Engineer: The target is a putative zinc-finger protein from Betaproteobacteria.

Target sequence: MMNCKQATRMVSAGLDRKLALSERLALRVHLFLCERCSNFARQSRFLRQAAQAAARRDKSDAER

Starting nanobody, numbered sequentially along the chain: QLQLVESGGGLVQAGGSMRLSCAASGTIDNYGMGWHRQAPGKQRELVARIAAGLTVYDDSVKGRFTISRDNTKNTVYLQMNSLKVEDTAVYYCAALDLSLPEFYDLNPYWGQGTQVTVSS

Folding the sequences together gives this model.
């Protein structure tokens, strides 16, 4: 079974590449069972989206 | 859409036992299942989850509560032993389709709940 170390690594990898279907399903099972890892996944995605939004704002300001 | 109906709640004396059932409207084979509870004036909290042959329990119920499932009956159970007044709450069944590839946000289906009241 996937452990918390493997799960957090896979969450981080999923932000940068498309995970295989088997990886996504295994990760989904672990995140359902582990609140700590599911919180990490949600927070990691949120921080990535916030960083991407900030970068787009800077680019928009430069083009004015 | 999967529908969930909880049953088996009621009034029980402290130290007693009770078994909750959650009947699903369809197959639960590919679902992770769980129980949560909400006491008056508190947030809904995790009690137990079962998926892929594994179980997880909140520390407050370990050794007293057991989650189990019967996929042939599309039913999930919560056996509650050594009940305490602090276990008084509305108990909710939850189901999450584990066959879906999305994993960043987990949004389960919920039942309407069943009241459990533990008196001293």
């Amino acid at each position: 079974m996937m452990n918390c170390k493997q799960a957090t690594r896979m969450v981080s990898a999923g932000l940068d590449r498309k995970l295989a279907l088997s990886e996504r399903l295994a990760l989904r099972v672990h995140l359902f069972l582990c609140e700590r890892c599911s919180n990490f996944a949600r927070q990691s995605r949120f921080l990535r989206q916030a960083a991407q939004a900030a970068a787009r704002r800077d680019k928009s300001d430069a083009e004015r | 859409q999967l529908q969930l109906v909880e049953s088996g709640g009621g009034l029980v004396q402290a130290g007693g036992s009770m078994r909750l059932s959650c009947a699903a409207s369809g197959t639960i084979d590919n679902y992770g299942m769980g129980w949560h509870r909400q006491a008056p004036g508190k947030q809904r909290e995790l009690v137990a989850r079962i998926a892929a042959g594994l179980t997880v329990y909140d520390d407050s119920v370990k050794g007293r509560f057991t989650i189990s499932r019967d996929n042939t009956k599309n039913t999930v159970y919560l056996q509650m032993n050594s009940l305490k007044v602090e276990d008084t709450a509305v108990y909710y069944c939850a189901a999450l389709d584990l066959s879906l590839p999305e994993f960043y946000d987990l949004n389960p289906y919920w039942g309407q709940g069943t009241q459990v009241t533990v008196s001293s």

Analyst: Every structure and binding outcome here is computed rather than measured.

Engineer: Is R49M in the binder likely to hurt the interaction?

Analyst: Yes, it is predicted to hurt badly. R49 in CDR2 lies against target F32 and hydrogen-bonds to its backbone. Methionine's side chain cannot donate that bond, which may be why the mutant has no reliable placement on the target.

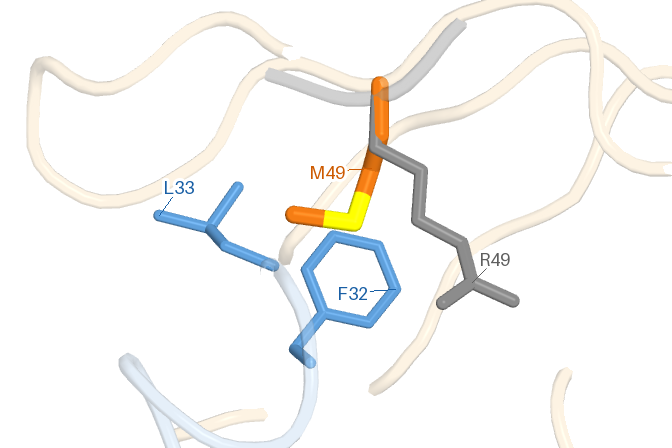
R49M is overlaid on the earlier pose, with the old side chain gray, the new one orange, and target F32 and L33 blue. These views use one predicted model apiece and draw its polar contacts as dashes; only those that persist from model to model count as bonds in the text.

Engineer: Is L98E harmful or helpful to the complex?

Analyst: Very harmful, in the prediction. L98 in CDR3 nestles against target R28, V29 and F32, while the mutant finds no convincing fit. This largely greasy patch probably suits a carboxylate poorly, despite the arginine.

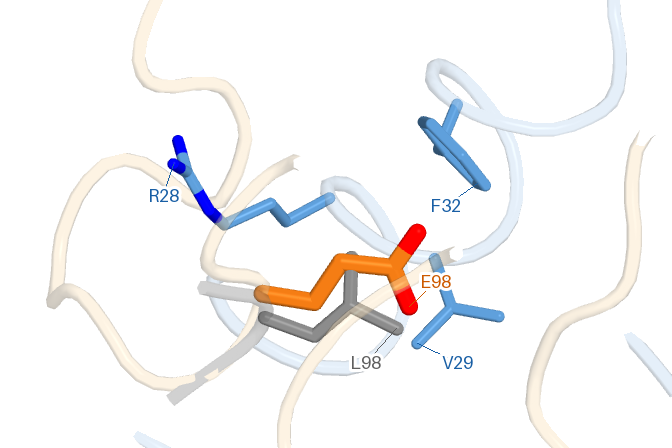
L98E is placed on the earlier pose beside target R28, V29 and F32.

Engineer: Does G32S make the binder stickier?

Analyst: No, it is expected to be far less sticky. Binder G32 in CDR1 only grazes target F32, and with serine the binding arrangement becomes uncertain. That faint contact explains little, though the site may need glycine's small size or backbone freedom.

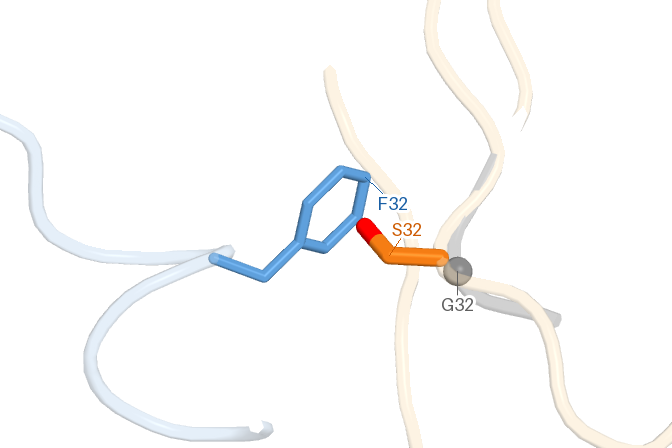
G32S is overlaid on the earlier pose near target F32.

Engineer: For L98W, which way does binding move?

Analyst: Downward, as modelled. Leucine's fit against target R28, V29 and F32 gives way to an uncertain placement. Tryptophan is also hydrophobic, so size and shape seem to matter too.

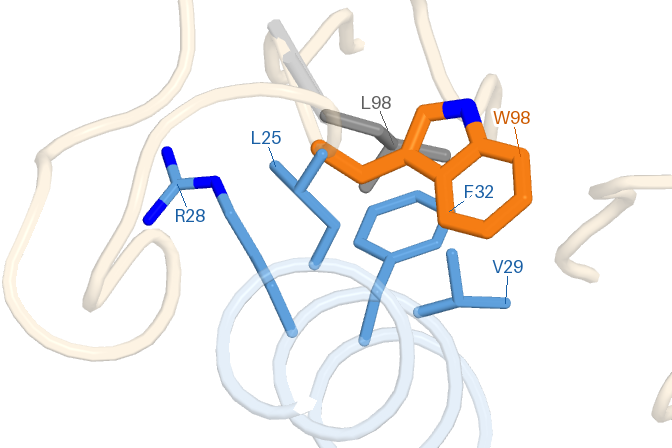
L98W is set on the earlier pose with target L25, R28, V29 and F32.

Engineer: Is Y104Q likely to hurt the interaction?

Analyst: Yes, predicted binding weakens. Y104 in CDR3 hydrogen-bonds to the backbone of target G14 and L15 and rests against L15, A41 and R45. The mutant has no dependable pose, perhaps because glutamine lacks the ring's reach and broad surface.

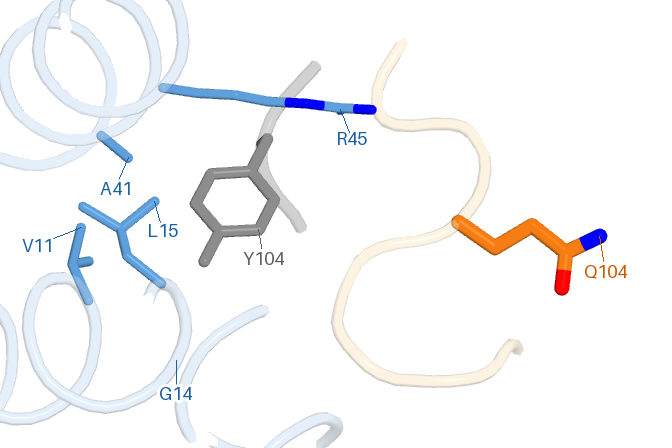
Y104Q is overlaid on the earlier pose among target V11, G14, L15, A41 and R45.

Engineer: Is L98D harmful or helpful?

Analyst: Very harmful, by the computation. Aspartate puts a short, charged group where leucine meets target R28, V29 and F32, and no clear binding mode emerges. As with glutamate, lost nonpolar contact is a plausible cause. The starting nanobody remains the best design so far.

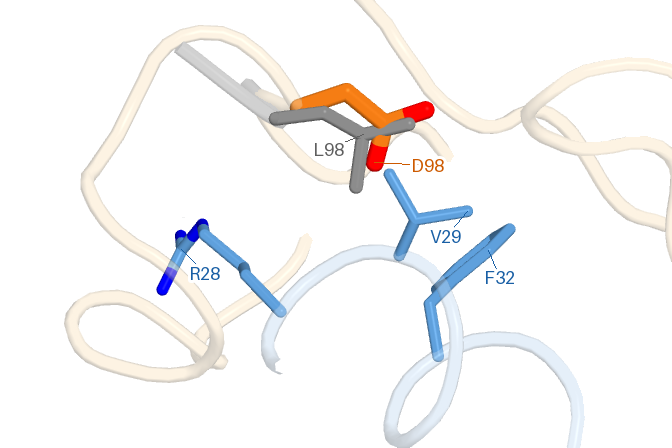
L98D is placed on the earlier pose beside target R28, V29 and F32.

Engineer: Does F103L make the binder stickier?

Analyst: Yes, much stickier in the prediction, and it becomes the best design so far. F103 in CDR3 touches target L19, R24, L27, R28 and L31. Leucine keeps L19 and L27, and its backbone hydrogen-bonds to R28.

Elsewhere, binder A52 reaches target V29 and the backbone of binder L98 bonds to target R28. Binder L96 and L106 lose contact with that arginine, as binder P101 does with target R24. The gain may come from the loop settling differently.

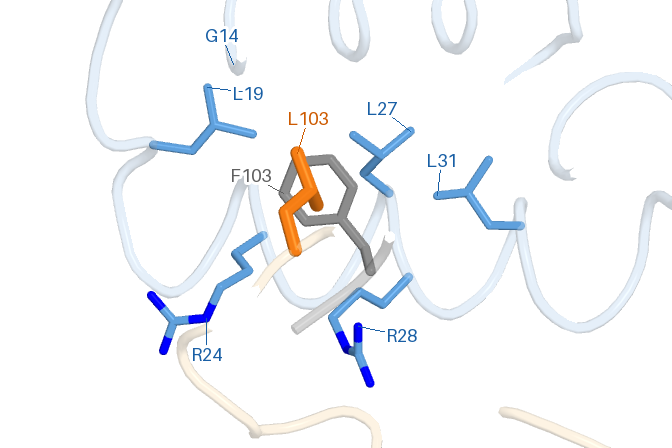
F103L is shown with target G14, L19, R24, L27, R28 and L31.

Engineer: With F103L carried forward, which way does L98D move binding?

Analyst: Sharply downward, as modelled. Binder L98 now combines its backbone bond to target R28 with packing against R28, V29 and F32. Aspartate again leaves no trustworthy pose, suggesting the nonpolar side chain is still needed.

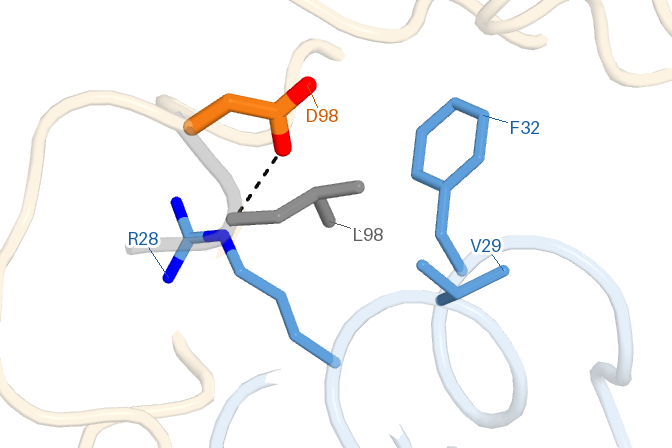
L98D appears beside target R28, V29 and F32.

Engineer: Is S99V likely to hurt the interaction?

Analyst: No, it is predicted to help, making S99V+F103L the best design so far. S99 in CDR3 makes a backbone hydrogen bond to target R24, whereas valine only brushes R24, L25 and R28. Binder L103 gains contact with target R24 and binder Y104 with target G14, while binder L98 loses target F32. Valine's own contacts don't explain the gain, so it may act through loop shape.

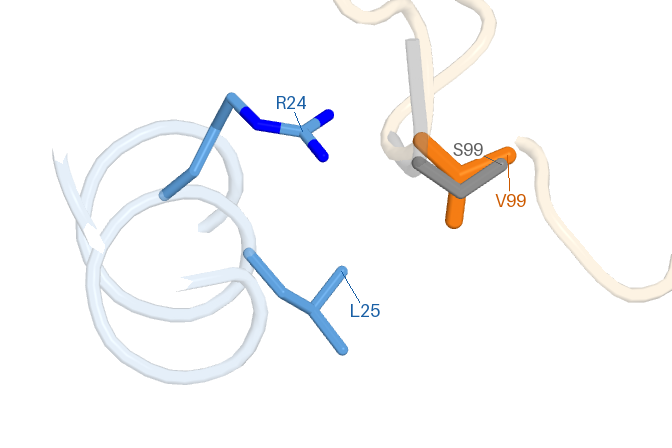
S99V is shown near target R24 and L25.

Engineer: Is adding A51I harmful or helpful?

Analyst: The prediction is strongly harmful. A51 in CDR2 tucks against target F32 and L33, and the mutant cannot be placed with confidence. There is probably too little room for a larger, branched side chain.

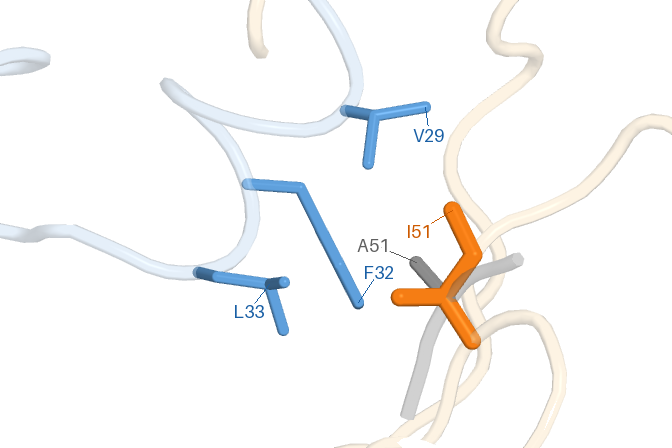
A51I appears with target V29, F32 and L33.

Engineer: Does Y104D make the binder stickier?

Analyst: No, it is expected to be far less sticky. Here tyrosine bonds to the backbone of target V11 and L15 and lies against G14, L15, A41 and R45. Aspartate keeps A41 and R45, forming a salt bridge with the latter, but loses the rest. Binder L103 also stops packing against target R28. The charge pair apparently cannot replace what the ring provides.

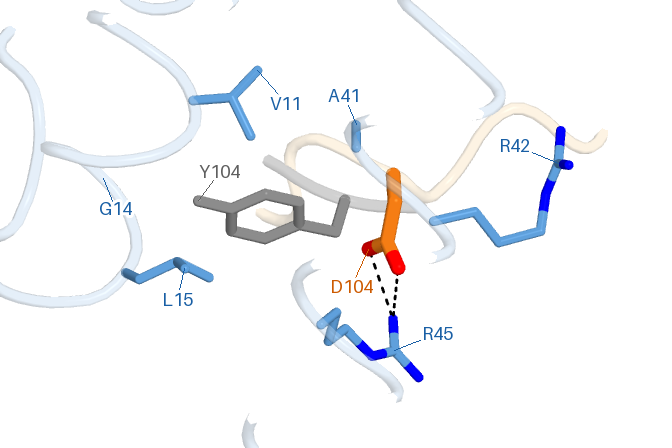
Y104D is shown among target V11, G14, L15, A41, R42 and R45.

Engineer: For E102A, which way does binding move?

Analyst: Neither way appreciably in the prediction, so E102 stays. This CDR3 position bonds to target R28 through its backbone, which alanine also does. Nearby, a backbone bond to target R24 passes from binder L100 to P101. The acidic side chain seems dispensable in this design.

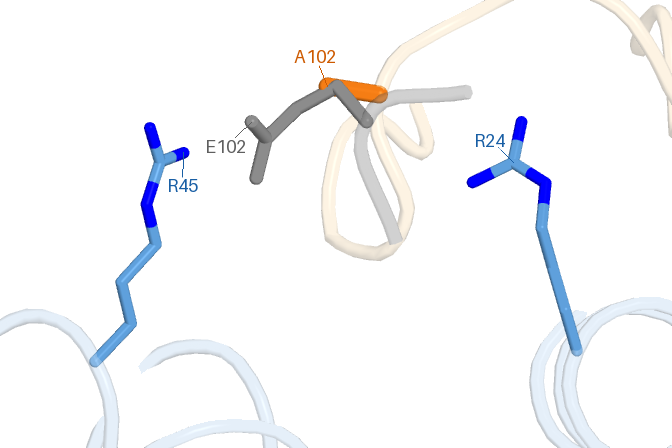
E102A appears with target R24 and R45.

Engineer: Is L96Y likely to hurt the interaction?

Analyst: Yes, the computed loss is large. L96 in CDR3 leans on target F32, and with tyrosine no reliable complex emerges. The larger ring may crowd a target residue already surrounded by binder R49 and A51.

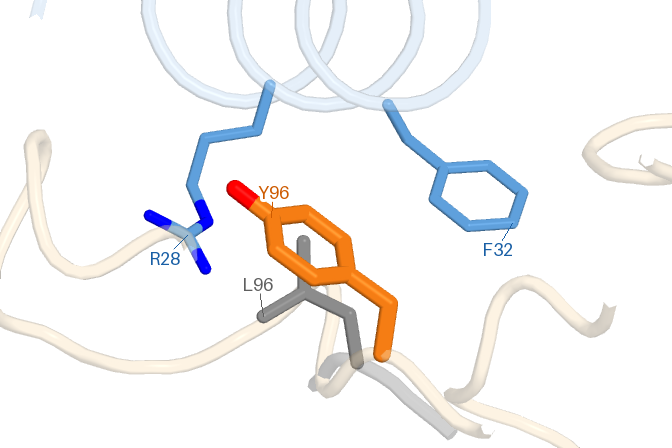
L96Y is shown beside target R28 and F32.

Engineer: Is L103W harmful or helpful?

Analyst: Helpful, as predicted, and it joins S99V in the best design so far. Leucine touches target L19, R24, L27 and R28. Tryptophan keeps L19, L27 and the backbone bond to R28, extends to V11, G14 and L15, and hydrogen-bonds to the G14 backbone.

Binder P101 now meets target R28 and takes over binder L100's backbone bond to target R24, while binder Y104 loses its hold on target V11 and G14. Since leucine beats phenylalanine, bulk alone is an unlikely explanation. The indole's reach and NH donor may be what count.

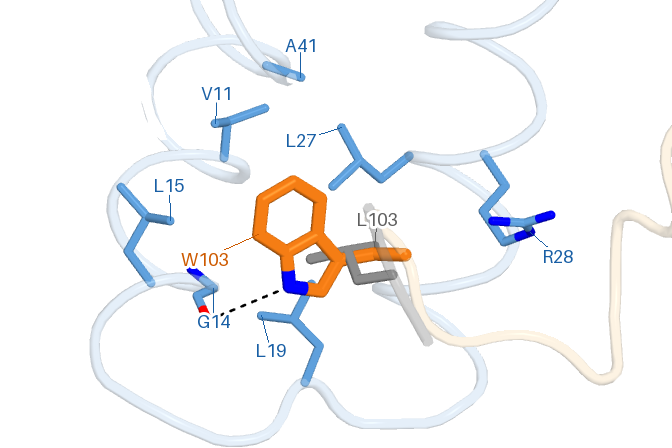
L103W is shown among target V11, G14, L15, L19, L27, R28 and A41.

Engineer: Does L106T make that binder stickier?

Analyst: No, far less sticky in the model. L106 in CDR3 rests on target L31, whereas threonine merely skims target R28. Binder W103 loses its bond to target G14 and its contact with L15, and binder P101 leaves target R28, although binder L98 regains target F32. Leucine may both cover a hydrophobic spot and brace the loop.

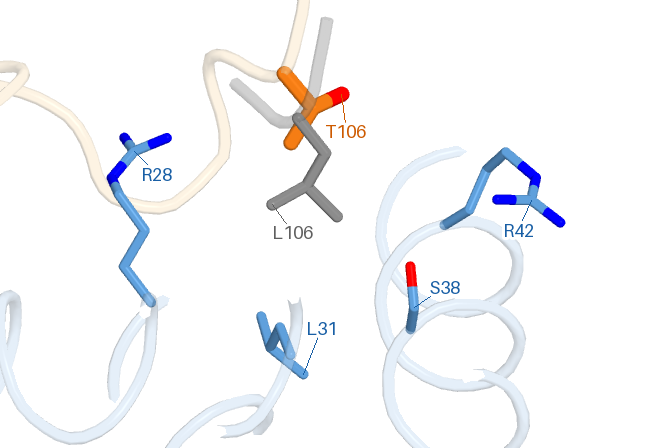
L106T appears with target R28, L31, S38 and R42.

Engineer: With W103 present, which way does Y104Q move binding?

Analyst: Predicted binding goes down. Tyrosine now packs only against target R45, and glutamine keeps that contact and adds a hydrogen bond. However, binder W103 loses its bond to target G14, and binder V99 loses a backbone bond it has by now formed to target R24. Packing also shifts around target R24 and R28. Tyrosine may help hold its neighbours in position.

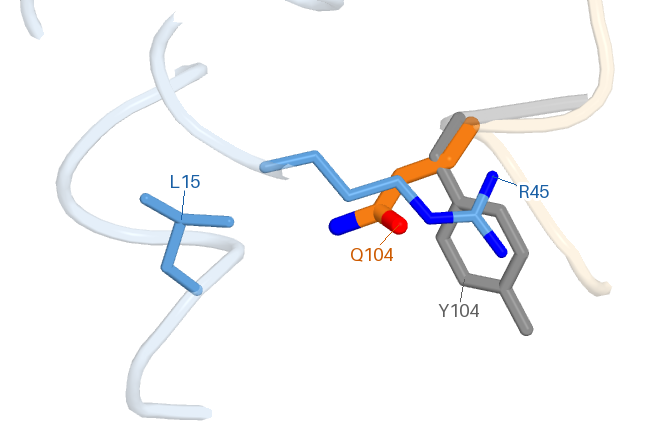
Y104Q is shown beside target L15 and R45.

Engineer: Is I50L likely to hurt the interaction?

Analyst: No, predicted binding stays about the same, and I50 is kept. Either side chain at this CDR2 position makes only glancing contact with target F32 and L33, so the swap probably disturbs little.

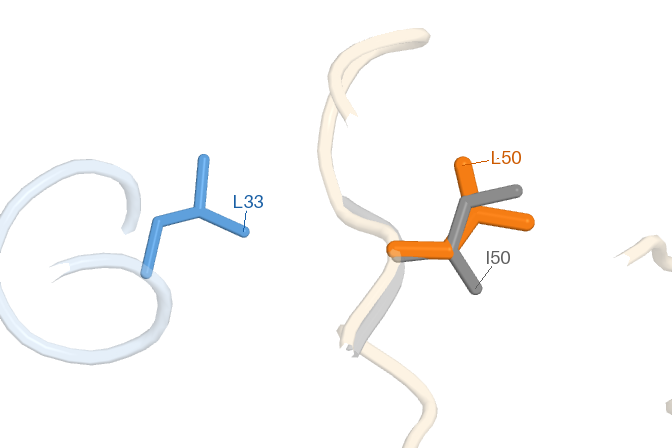
I50L appears near target L33.

Engineer: Is L98P harmful or helpful?

Analyst: Very harmful, according to the prediction. Binder L98 sits against target R28 and V29 and bonds to R28 through its backbone, while the mutant has no credible pose. Proline lacks leucine's reach and constrains the backbone, which could spoil both interactions.

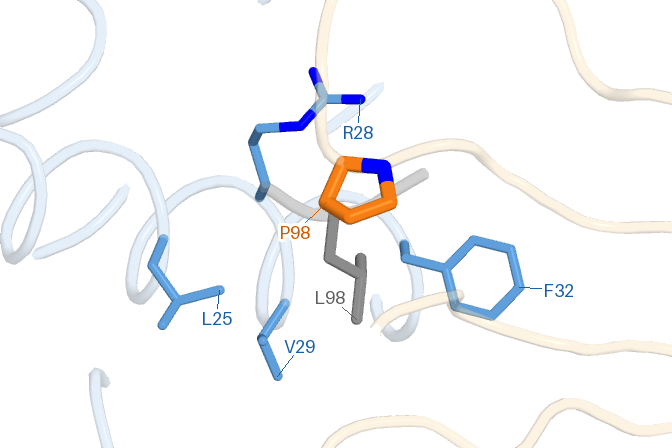
L98P is overlaid on the earlier pose with target L25, R28, V29 and F32.

Engineer: Which design is best overall?

Analyst: S99V+F103W, relative to the start. Its predicted binding is far better, and its interface is modelled with confidence.

Final sequence: QLQLVESGGGLVQAGGSMRLSCAASGTIDNYGMGWHRQAPGKQRELVARIAAGLTVYDDSVKGRFTISRDNTKNTVYLQMNSLKVEDTAVYYCAALDLVLPEWYDLNPYWGQGTQVTVSS

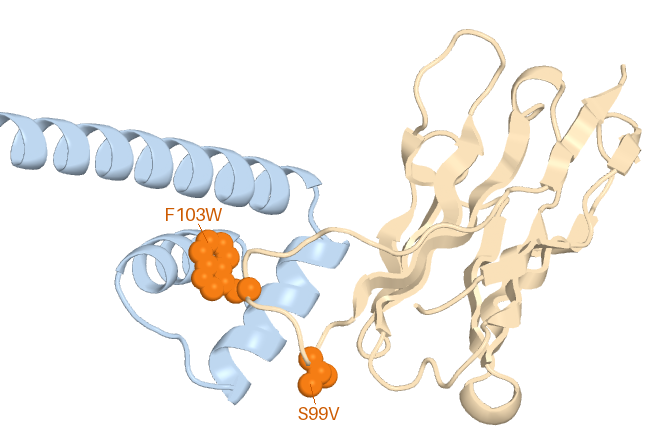
The whole complex shows the target in pale blue and the binder in pale orange, with V99 and W103 as orange spheres.

Engineer: What does this target want from a binder?

Analyst: The predictions favor a CDR3 whose backbone hydrogen-bonds to target R24 and R28, with well-fitted hydrophobic side chains around it. They favor binder W103 reaching toward target G14 and L15, leucine at 98 against target R28 and V29, tyrosine at 104 beside target R45, and leucine at 106 on target L31. Valine is preferred to serine at binder position 99. Around target F32 and L33, they favor a hydrogen-bonding arginine at binder position 49, a small alanine at 51 and leucine at 96.

On the binder, they argue against acids, tryptophan or proline at 98, larger residues at 32, 51 or 96, methionine at 49, threonine at 106, and trading the ring at 104 for a polar partner to target R45. E102A and I50L appear tolerated, with no predicted benefit.